# A minibinder against immunity MXAN-0049 protein domain-containing protein

The target was an immunity MXAN-0049 protein domain-containing protein from Halomonadaceae.

Target sequence: MSYHTLDSCIWATNALTDPALIYAFVKDNVLEDKERAIDTMKRIERGEALPTDSFPKEAYVKSEYHHYKKLPDIFSAGGLWVVSGRFAEVLRRFELGQTGLHPVKLFHHDRKTPFEGEYFTLAFGETKDTFVPEESPKARKAPFTNGDIWEPRHADNEDSLALSSEALKGVDLWIEKRIVDAFFLSDPLLRALKDEKLSKVLDPYRCRVVSSQH

Starting binder: GFEEDVEEVRELIDEVYREIEAQKDSPDAPVNADIVDYIAELLEFAHENKDQELLGIVYRQIRQVRRKVMQ

A model of the two together, with the target as the first chain:
Amino acid sequence: MSYHTLDSCIWATNALTDPALIYAFVKDNVLEDKERAIDTMKRIERGEALPTDSFPKEAYVKSEYHHYKKLPDIFSAGGLWVVSGRFAEVLRRFELGQTGLHPVKLFHHDRKTPFEGEYFTLAFGETKDTFVPEESPKARKAPFTNGDIWEPRHADNEDSLALSSEALKGVDLWIEKRIVDAFFLSDPLLRALKDEKLSKVLDPYRCRVVSSQH
Amino acid sequence: GFEEDVEEVRELIDEVYREIEAQKDSPDAPVNADIVDYIAELLEFAHENKDQELLGIVYRQIRQVRRKVMQ
């Protein structure tokens, strides 16, 4: 017998690994201070909340030979995640906690012609530690990492990640301490993105929610 | 250990460079060497600083690019 409450669903997305979402930009903070920019990138990967001053204000298409005509509603701009204004507006309706949306202006290679619309760096600032590897036999240890760090499946990933029921509490958008390459959404947030036709780019998949254990 | 891990990631970067070179010289190529150059710089920074965490980030970045060029 299955539970019928939709609020018990949790979704994951591997959009962070989708090669179709990589766009080559040079960020102004990298041009200004590369070592500080690397430190910022590492902190973002850990899910540390950072002030707006830590994020690039402008970014420029890196190659004079590439002319991007249309940007997706979520994509990587030189290694930082960026969302469109439409995507950001949906996110703001939900509990983001310390996750930030930091304005960024995107320019073509000439550094003068802007892309139309508003864009925001999506900076995860909320981390949960609810992954249950014992219930996730298809998850693998992530290479070239120390300790208990895991990666999701590339394909056929429905129900492949088990999270404890503690994941249902708190914020609607988060990363997992022990899982790389994925971020997680509550069911209400994913439904709102779907209603605005913003969820397809995420290719989301359902997680298993298991009983909390000590 | 770490030195062997760095060399393994460097070999992945070199594989990606070789594949980019083998593709047609087209302005429409899906990835150019510029994005790989930055990843290679990050690798050498991680190597110089014995930064295992950054090495993992570099690996995940080059793996993503590799998937794009090997399709």

All structures and outcomes described here were computed, and none was tested in the laboratory.

## The faces of helices 2 and 3

The first variant made D5E, P27R and R63E in the starting binder, the initial incumbent. Asp5 lay against the target's Phe144, Pro27 made no lasting contact, and Arg63 formed salt bridges with the target's Glu151 and Asp181. The changes were predicted to impair binding and were dropped. Glu5 still met Phe144 and Arg27 stayed free, but Glu63 lost the bridges. Placing an acid beside the target's acids was the likeliest cost.

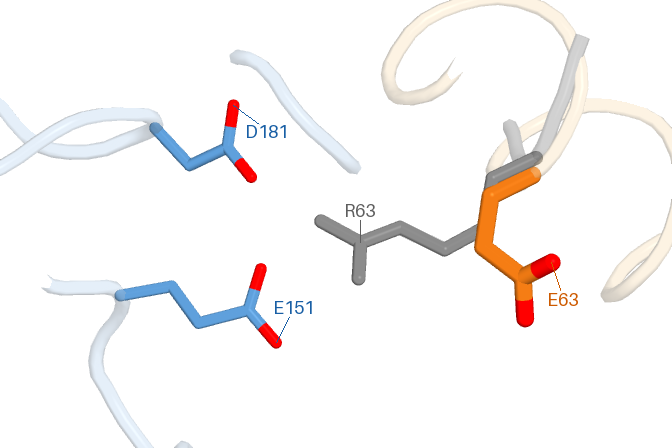
R63E beside the target's Glu151 and Asp181, with the old side chain gray, the new one orange and target residues blue. Throughout, dashed lines are the polar contacts of just the one model drawn; the text follows the consensus of the predictions, so the two can differ.

Next came Q64A, R67K and K68R on helix 3. Gln64 touched the target's Thr17 and Ile22, while Arg67 and Lys68 rested on its Pro19, Lys68 also hydrogen bonding to that proline's backbone. This variant was predicted to be harmless but no better, so the incumbent stayed. Ala64 only grazed the target, and Arg68 lacked the hydrogen bond. Both basic residues still covered Pro19, which may have been enough.

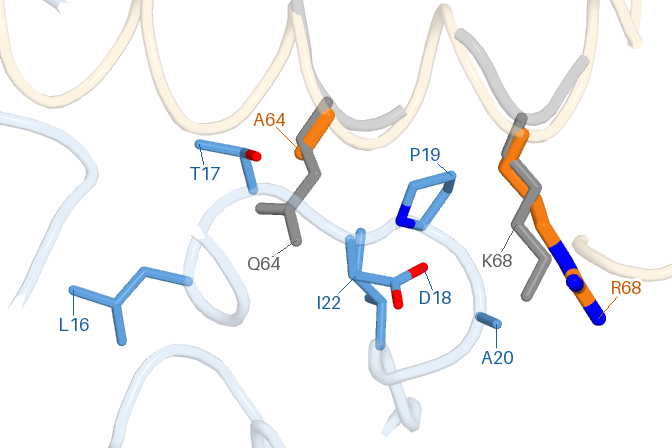
Q64A and K68R near the target's Thr17, Pro19 and Ile22.

E41D, E53Y and L54K spanned helices 2 and 3. Glu41 paired with the target's Lys34, Glu53 paired with its Arg46 and touched its Lys42, and Leu54 sat against its Ile38. Together they were predicted to impair binding severely and were discarded. The binder shifted: Asp41 now paired with the target's Lys62, while Tyr53 and Lys54 met its Glu45. Hydrogen bonds to the target's Lys62 and Ser63 disappeared. The original charge pairs and nonpolar leucine had probably helped hold the helices in register.

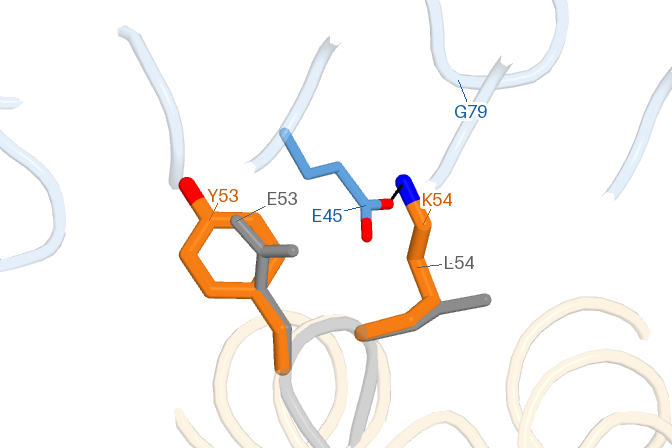
L54K and E53Y with the target's Glu45 and Gly79, the old binder laid onto the new pose.

Y59W, Q61I and Q64I made helix 3 more hydrophobic. Tyr59 lay on the target's Pro143 and Phe144, Gln61 brushed its Met41, and Gln64 met its Thr17 and Ile22. The set was predicted to be very harmful and was rejected. Trp59 kept its partners, Ile61 lost contact, and Ile64 added Pro19. Elsewhere, the binder's Val31 reached the target's His66, but the binder's Asn32 and Lys68 lost their hydrogen bonds. These contacts did not readily explain so large a setback.

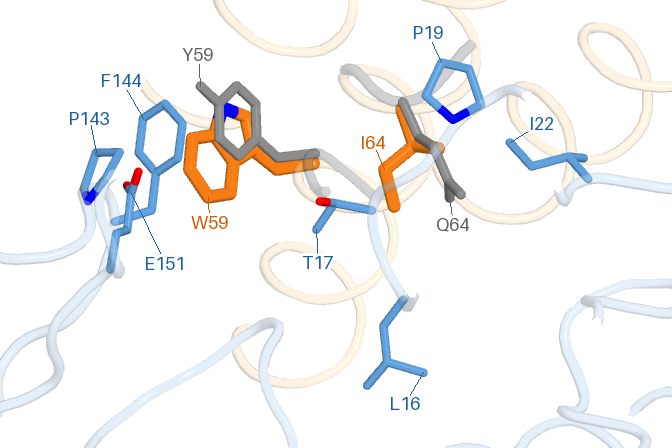
Q64I and Y59W with the target's Thr17, Pro19, Ile22, Pro143 and Phe144.

Another variant combined D34Q, Q64F and K68L. Asp34 touched the target's Lys62 and shared a backbone hydrogen bond with it, Gln64 met the target's Thr17 and Ile22, and Lys68 lay on and bonded to its Pro19. The combination was predicted to be harmful, leaving the incumbent in place. All the new side chains touched the same partners, but both hydrogen bonds were gone. Removing the acid beside Lys62 or the long basic side chain over Pro19 may have contributed.

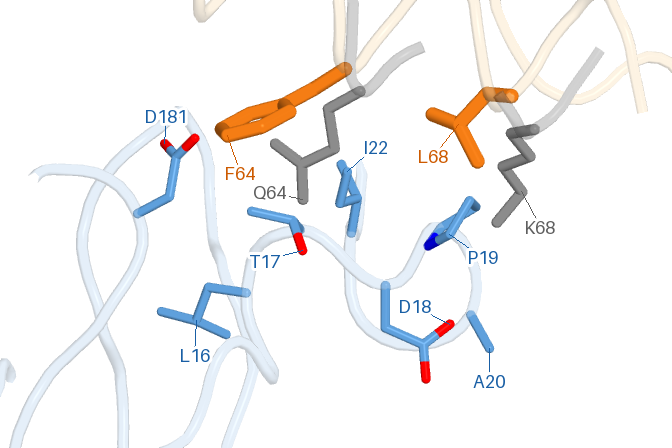
Q64F and K68L near the target's Thr17, Pro19 and Ile22.

## Around the target's Phe144 and central helix

V9L, D34E and Q52V altered each binder helix. Val9 touched the target's Phe144, Asp34 engaged its Lys62, and Gln52 bonded to its Phe144 backbone and touched its Asn146. They were predicted to be harmless, without displacing the incumbent. Leu9 and Glu34 preserved the old contacts, as similar side chains often do. Val52 still met Asn146 but lost the hydrogen bond, perhaps offset by a new backbone bond between the binder's Gly56 and Phe144.

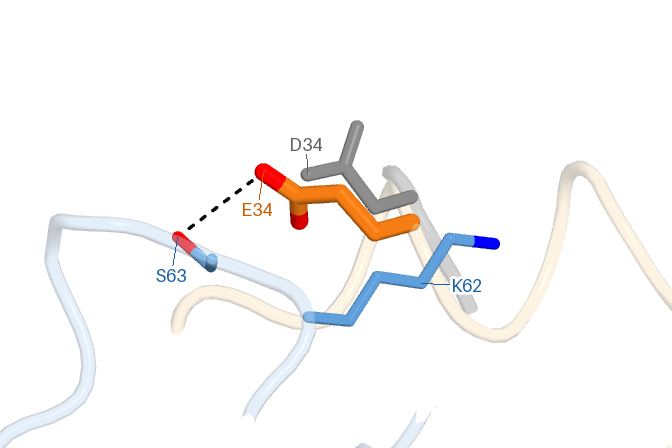
D34E beside the target's Lys62 and Ser63.

E41Q, R60M and Q61L followed. Glu41 paired with the target's Lys34, Arg60 bridged its Glu45 and Asp181 while lying on its Val180, and Gln61 skimmed its Met41. This variant was predicted to impair binding greatly and was set aside. Met60 retained only the Val180 contact, Gln41 lost its partner, and Leu61 gained nothing. Hydrogen bonds to the target's Lys62 and Ser63 also vanished. Methionine can mimic arginine's nonpolar stem but not its charged tip, so the lost salt bridges were a plausible cause.

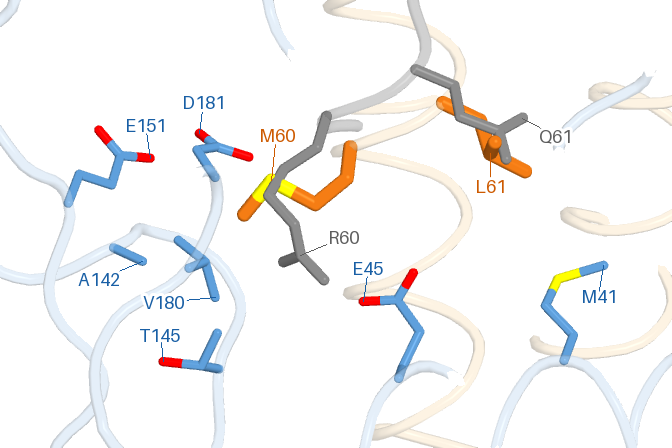
R60M and Q61L with the target's Met41, Glu45, Val180 and Asp181.

In V9A, D34N and I57L, the residues replaced were Val9 on the target's Phe144, Asp34 at its Lys62, and Ile57 across its helical Met41, Lys42 and Glu45. The changes were predicted to be harmful and were not kept. Ala9 no longer reached Phe144, Asn34 kept just the backbone bond, and Leu57 merely grazed Glu45. Looser packing probably mattered: leucine has the same atoms as isoleucine, but branches farther from the backbone and fills space differently.

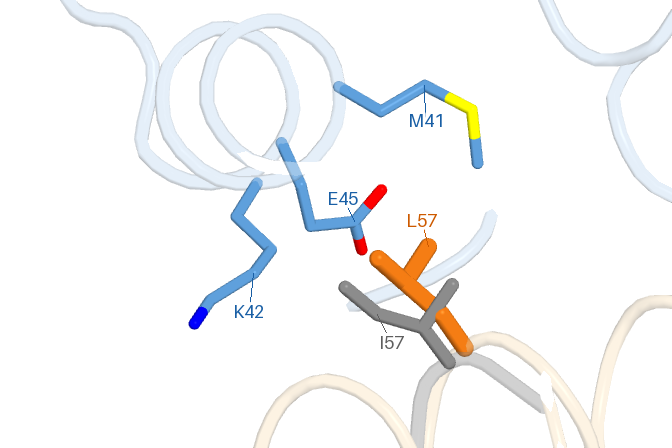
I57L against the target's Met41, Lys42 and Glu45.

L42I, Q64V and R67K were tried together. Leu42 contacted the target's Ile38 and Met41, Gln64 its Thr17 and Ile22, and Arg67 its Pro19. The variant was predicted to improve binding and became the incumbent, carrying all three changes forward. Ile42 kept the same partners, Val64 added Pro19, and Lys67 gained a hydrogen bond to the Thr17 backbone. Lys67 had lacked that bond beside Ala64, and Ile64 had reached Pro19 in a losing variant, so the benefit may have depended on the combination.

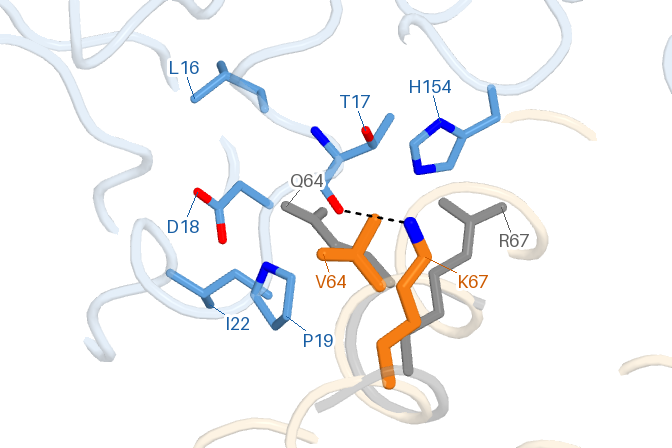
Q64V and R67K near the target's Thr17, Pro19 and Ile22.

## Along the length of helix 3

The new incumbent received D51H, L54P and K68S. Asp51, in the loop before helix 3, paired with the target's Lys42; Leu54 touched its Ile38 and Lys42; and Lys68 lay on and bonded to its Pro19. The result was predicted to be very harmful and was abandoned. The binder could not be placed reliably, so its new contacts were unknown. Proline lacks a backbone amide hydrogen and may have distorted the helix, while histidine could not supply aspartate's negative charge.

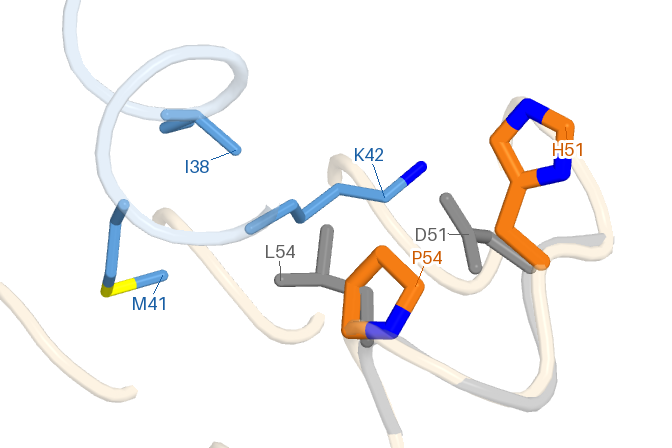
L54P and D51H near the target's Ile38, Met41 and Lys42, the variant laid onto the earlier design's pose.

E53I, R60Y and K67E each replaced a charged residue. Glu53 paired with the target's Arg46, Arg60 with its Glu45 and Asp181, and Lys67 bonded to its Thr17 backbone while touching its Pro19. These changes were predicted to impair binding heavily, and the incumbent stood. No trustworthy arrangement of the complex emerged. Isoleucine and tyrosine cannot form salt bridges, and glutamate cannot donate a bond to a backbone carbonyl, so several anchors probably failed together.

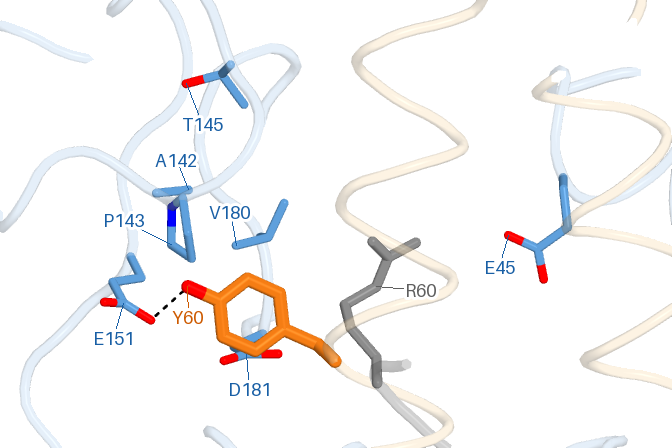
R60Y near the target's Glu45, Val180 and Asp181.

E41W, R60M and R63V came next. Glu41 had been paired with the target's Lys34, Arg60 with its Glu45 and Asp181, and Arg63 with its Glu151 and Asp181. The variant was predicted to be highly harmful and went no further. Trp41 lay against the target's Lys34 and Ile38, Met60 touched only its Val180, and Val63 reached nothing. Added nonpolar contact apparently could not make up for leaving the target's acidic cluster without its arginines.

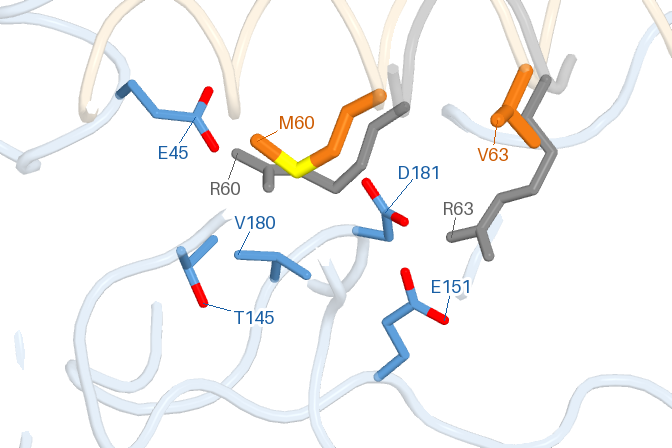
R60M and R63V with the target's Glu45, Glu151, Val180 and Asp181.

D5I, R63Y and V64L replaced Asp5 beside the target's Phe144, Arg63 at its Glu151 and Asp181, and Val64 against its Thr17, Pro19 and Ile22. They were predicted to impair binding sharply and were dropped. The binder's position was too uncertain to assign contacts. As with glutamate and valine before, tyrosine at 63 removed the positive charge facing the target's acids. Leucine might also have crowded the valine's site.

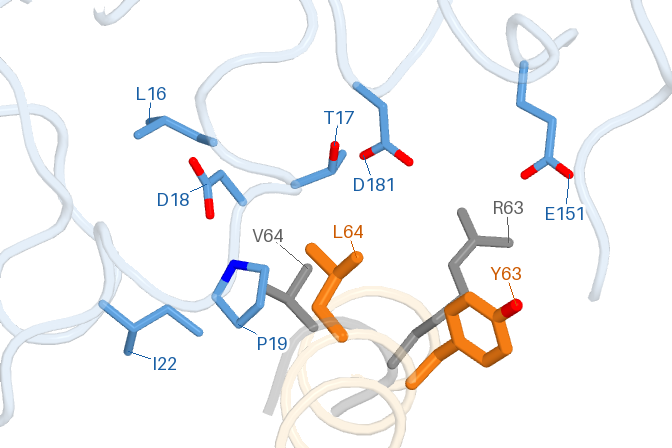
V64L and R63Y near the target's Pro19, Ile22, Glu151 and Asp181, the variant laid onto the earlier design's pose.

## The rim of the interface

V31E and L43F altered helix 2 residues with no persistent target contact, while G56A replaced a helix 3 glycine whose backbone bonded to the target's Phe144. This variant was predicted to be helpful, and all three changes entered the incumbent. Glu31 touched the target's His66 and Tyr68 and hydrogen bonded to the tyrosine. Ala56 lay against Phe144 in place of the backbone bond, and Phe43 stayed off the interface. The binder's Lys68 gained the target's Ile22, though Asp34 lost its hydrogen bond and Gln52 its contact with the target's Asn146. The new polar contact and alanine's preference for helices could both have helped.

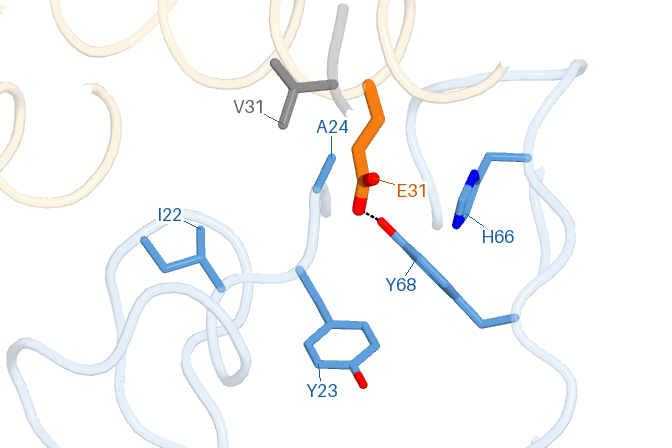
V31E near the target's His66 and Tyr68, the old binder laid onto the new pose.

At the binder's C-terminal end came K67F, K68L and Q71E. Lys67 bonded to the target's Thr17 backbone and touched its Pro19, Lys68 covered its Pro19 and Ile22, and Gln71 grazed Pro19. Their replacement was predicted to be very harmful and was rejected. Phe67 hardly reached Pro19, Leu68 lost Ile22, and Glu71 made no contact. This target loop seemed to suit long basic side chains, which can lie along the proline and still reach backbone carbonyls.

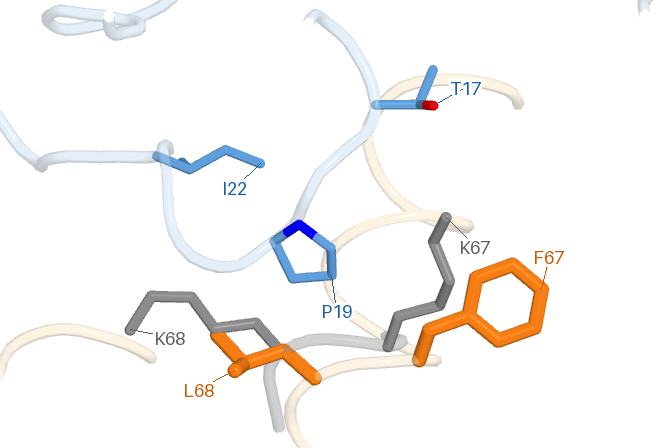
K68L and K67F with the target's Thr17, Pro19 and Ile22.

E11D, Q61K and K68R changed Glu11, which was clear of the target, Gln61, which brushed its Met41, and Lys68, which covered its Pro19 and Ile22. They were predicted to be harmless but brought no advance, so the incumbent remained. Asp11 stayed free, Lys61 settled against Met41, and Arg68 rested on Pro19 and bonded to the backbones of Pro19 and Ile22. Arginine again seemed an adequate substitute for lysine, although the extra contacts yielded no evident gain.

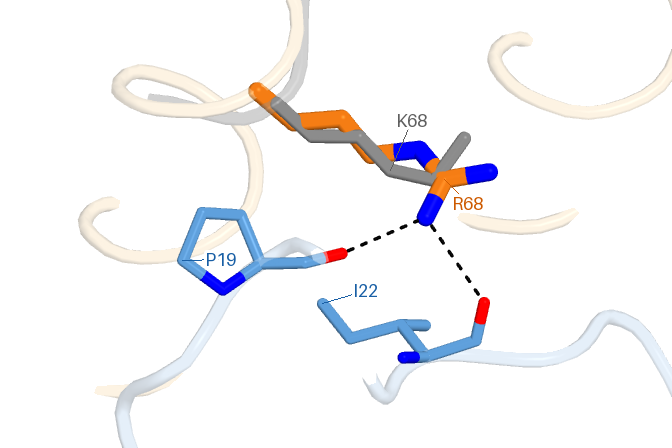
K68R beside the target's Pro19 and Ile22.

E31L, I57Y and Q71F replaced Glu31 at the target's His66 and Tyr68, Ile57 on its Met41, Lys42 and Glu45, and Gln71 near its Pro19. The variant was predicted to impair binding and was not adopted. Leu31 touched the target's Ala24 and His66 but lost Tyr68, Tyr57 lost Lys42, and Phe71 made no contact. The binder's Tyr38 moved from the target's Val30 to its Gly78 and Gly79. The missing hydrogen bond and a poorer fit at 57 were plausible costs.

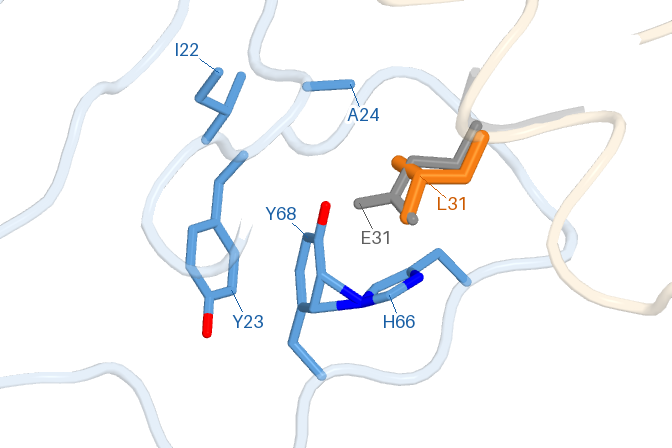
E31L near the target's Ala24, His66 and Tyr68.

## The interface as a whole

The best design carried V31E, L42I, L43F, G56A, Q64V and R67K. It was predicted to improve binding greatly over the start, with a confidently modelled interface.

Final binder: GFEEDVEEVRELIDEVYREIEAQKDSPDAPENADIVDYIAEIFEFAHENKDQELLAIVYRQIRVVRKKVMQ

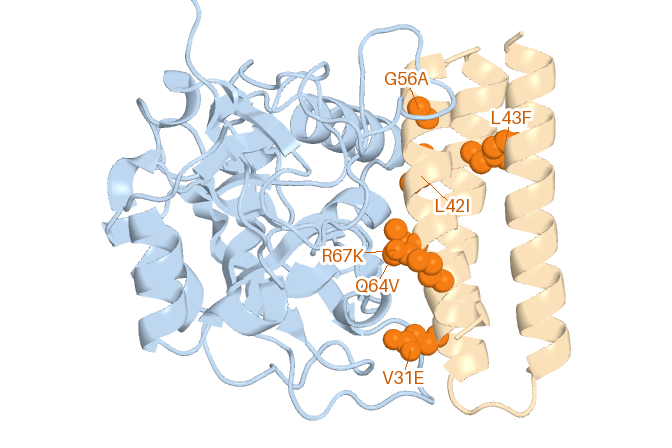
The final complex, with the target pale blue, the binder pale orange and the changed side chains as orange spheres.

Because changes always came in groups, individual preferences remained inferences. The predictions favored arginines at binder positions 60 and 63, facing the target's Glu45, Glu151 and Asp181, and acids at 41, 51 and 53, facing its Lys34, Lys42 and Arg46. An acid also suited position 34, beside the target's Lys62, and glutamate suited 31, beside its Tyr68.

For packing, they favored Ile42, Leu54 and Ile57 against the target's Ile38, Met41 and Lys42, with Val9, Ala56 and Tyr59 around its Phe144. The target's Pro19 loop was best served by a compact valine at 64, lysine at 67, and lysine or arginine at 68.

The predictions disfavored variants that neutralized or reversed the paired charges, put proline or lysine at 54, reshaped Ile57, or placed nonpolar residues larger than valine at 64, 67 or 68.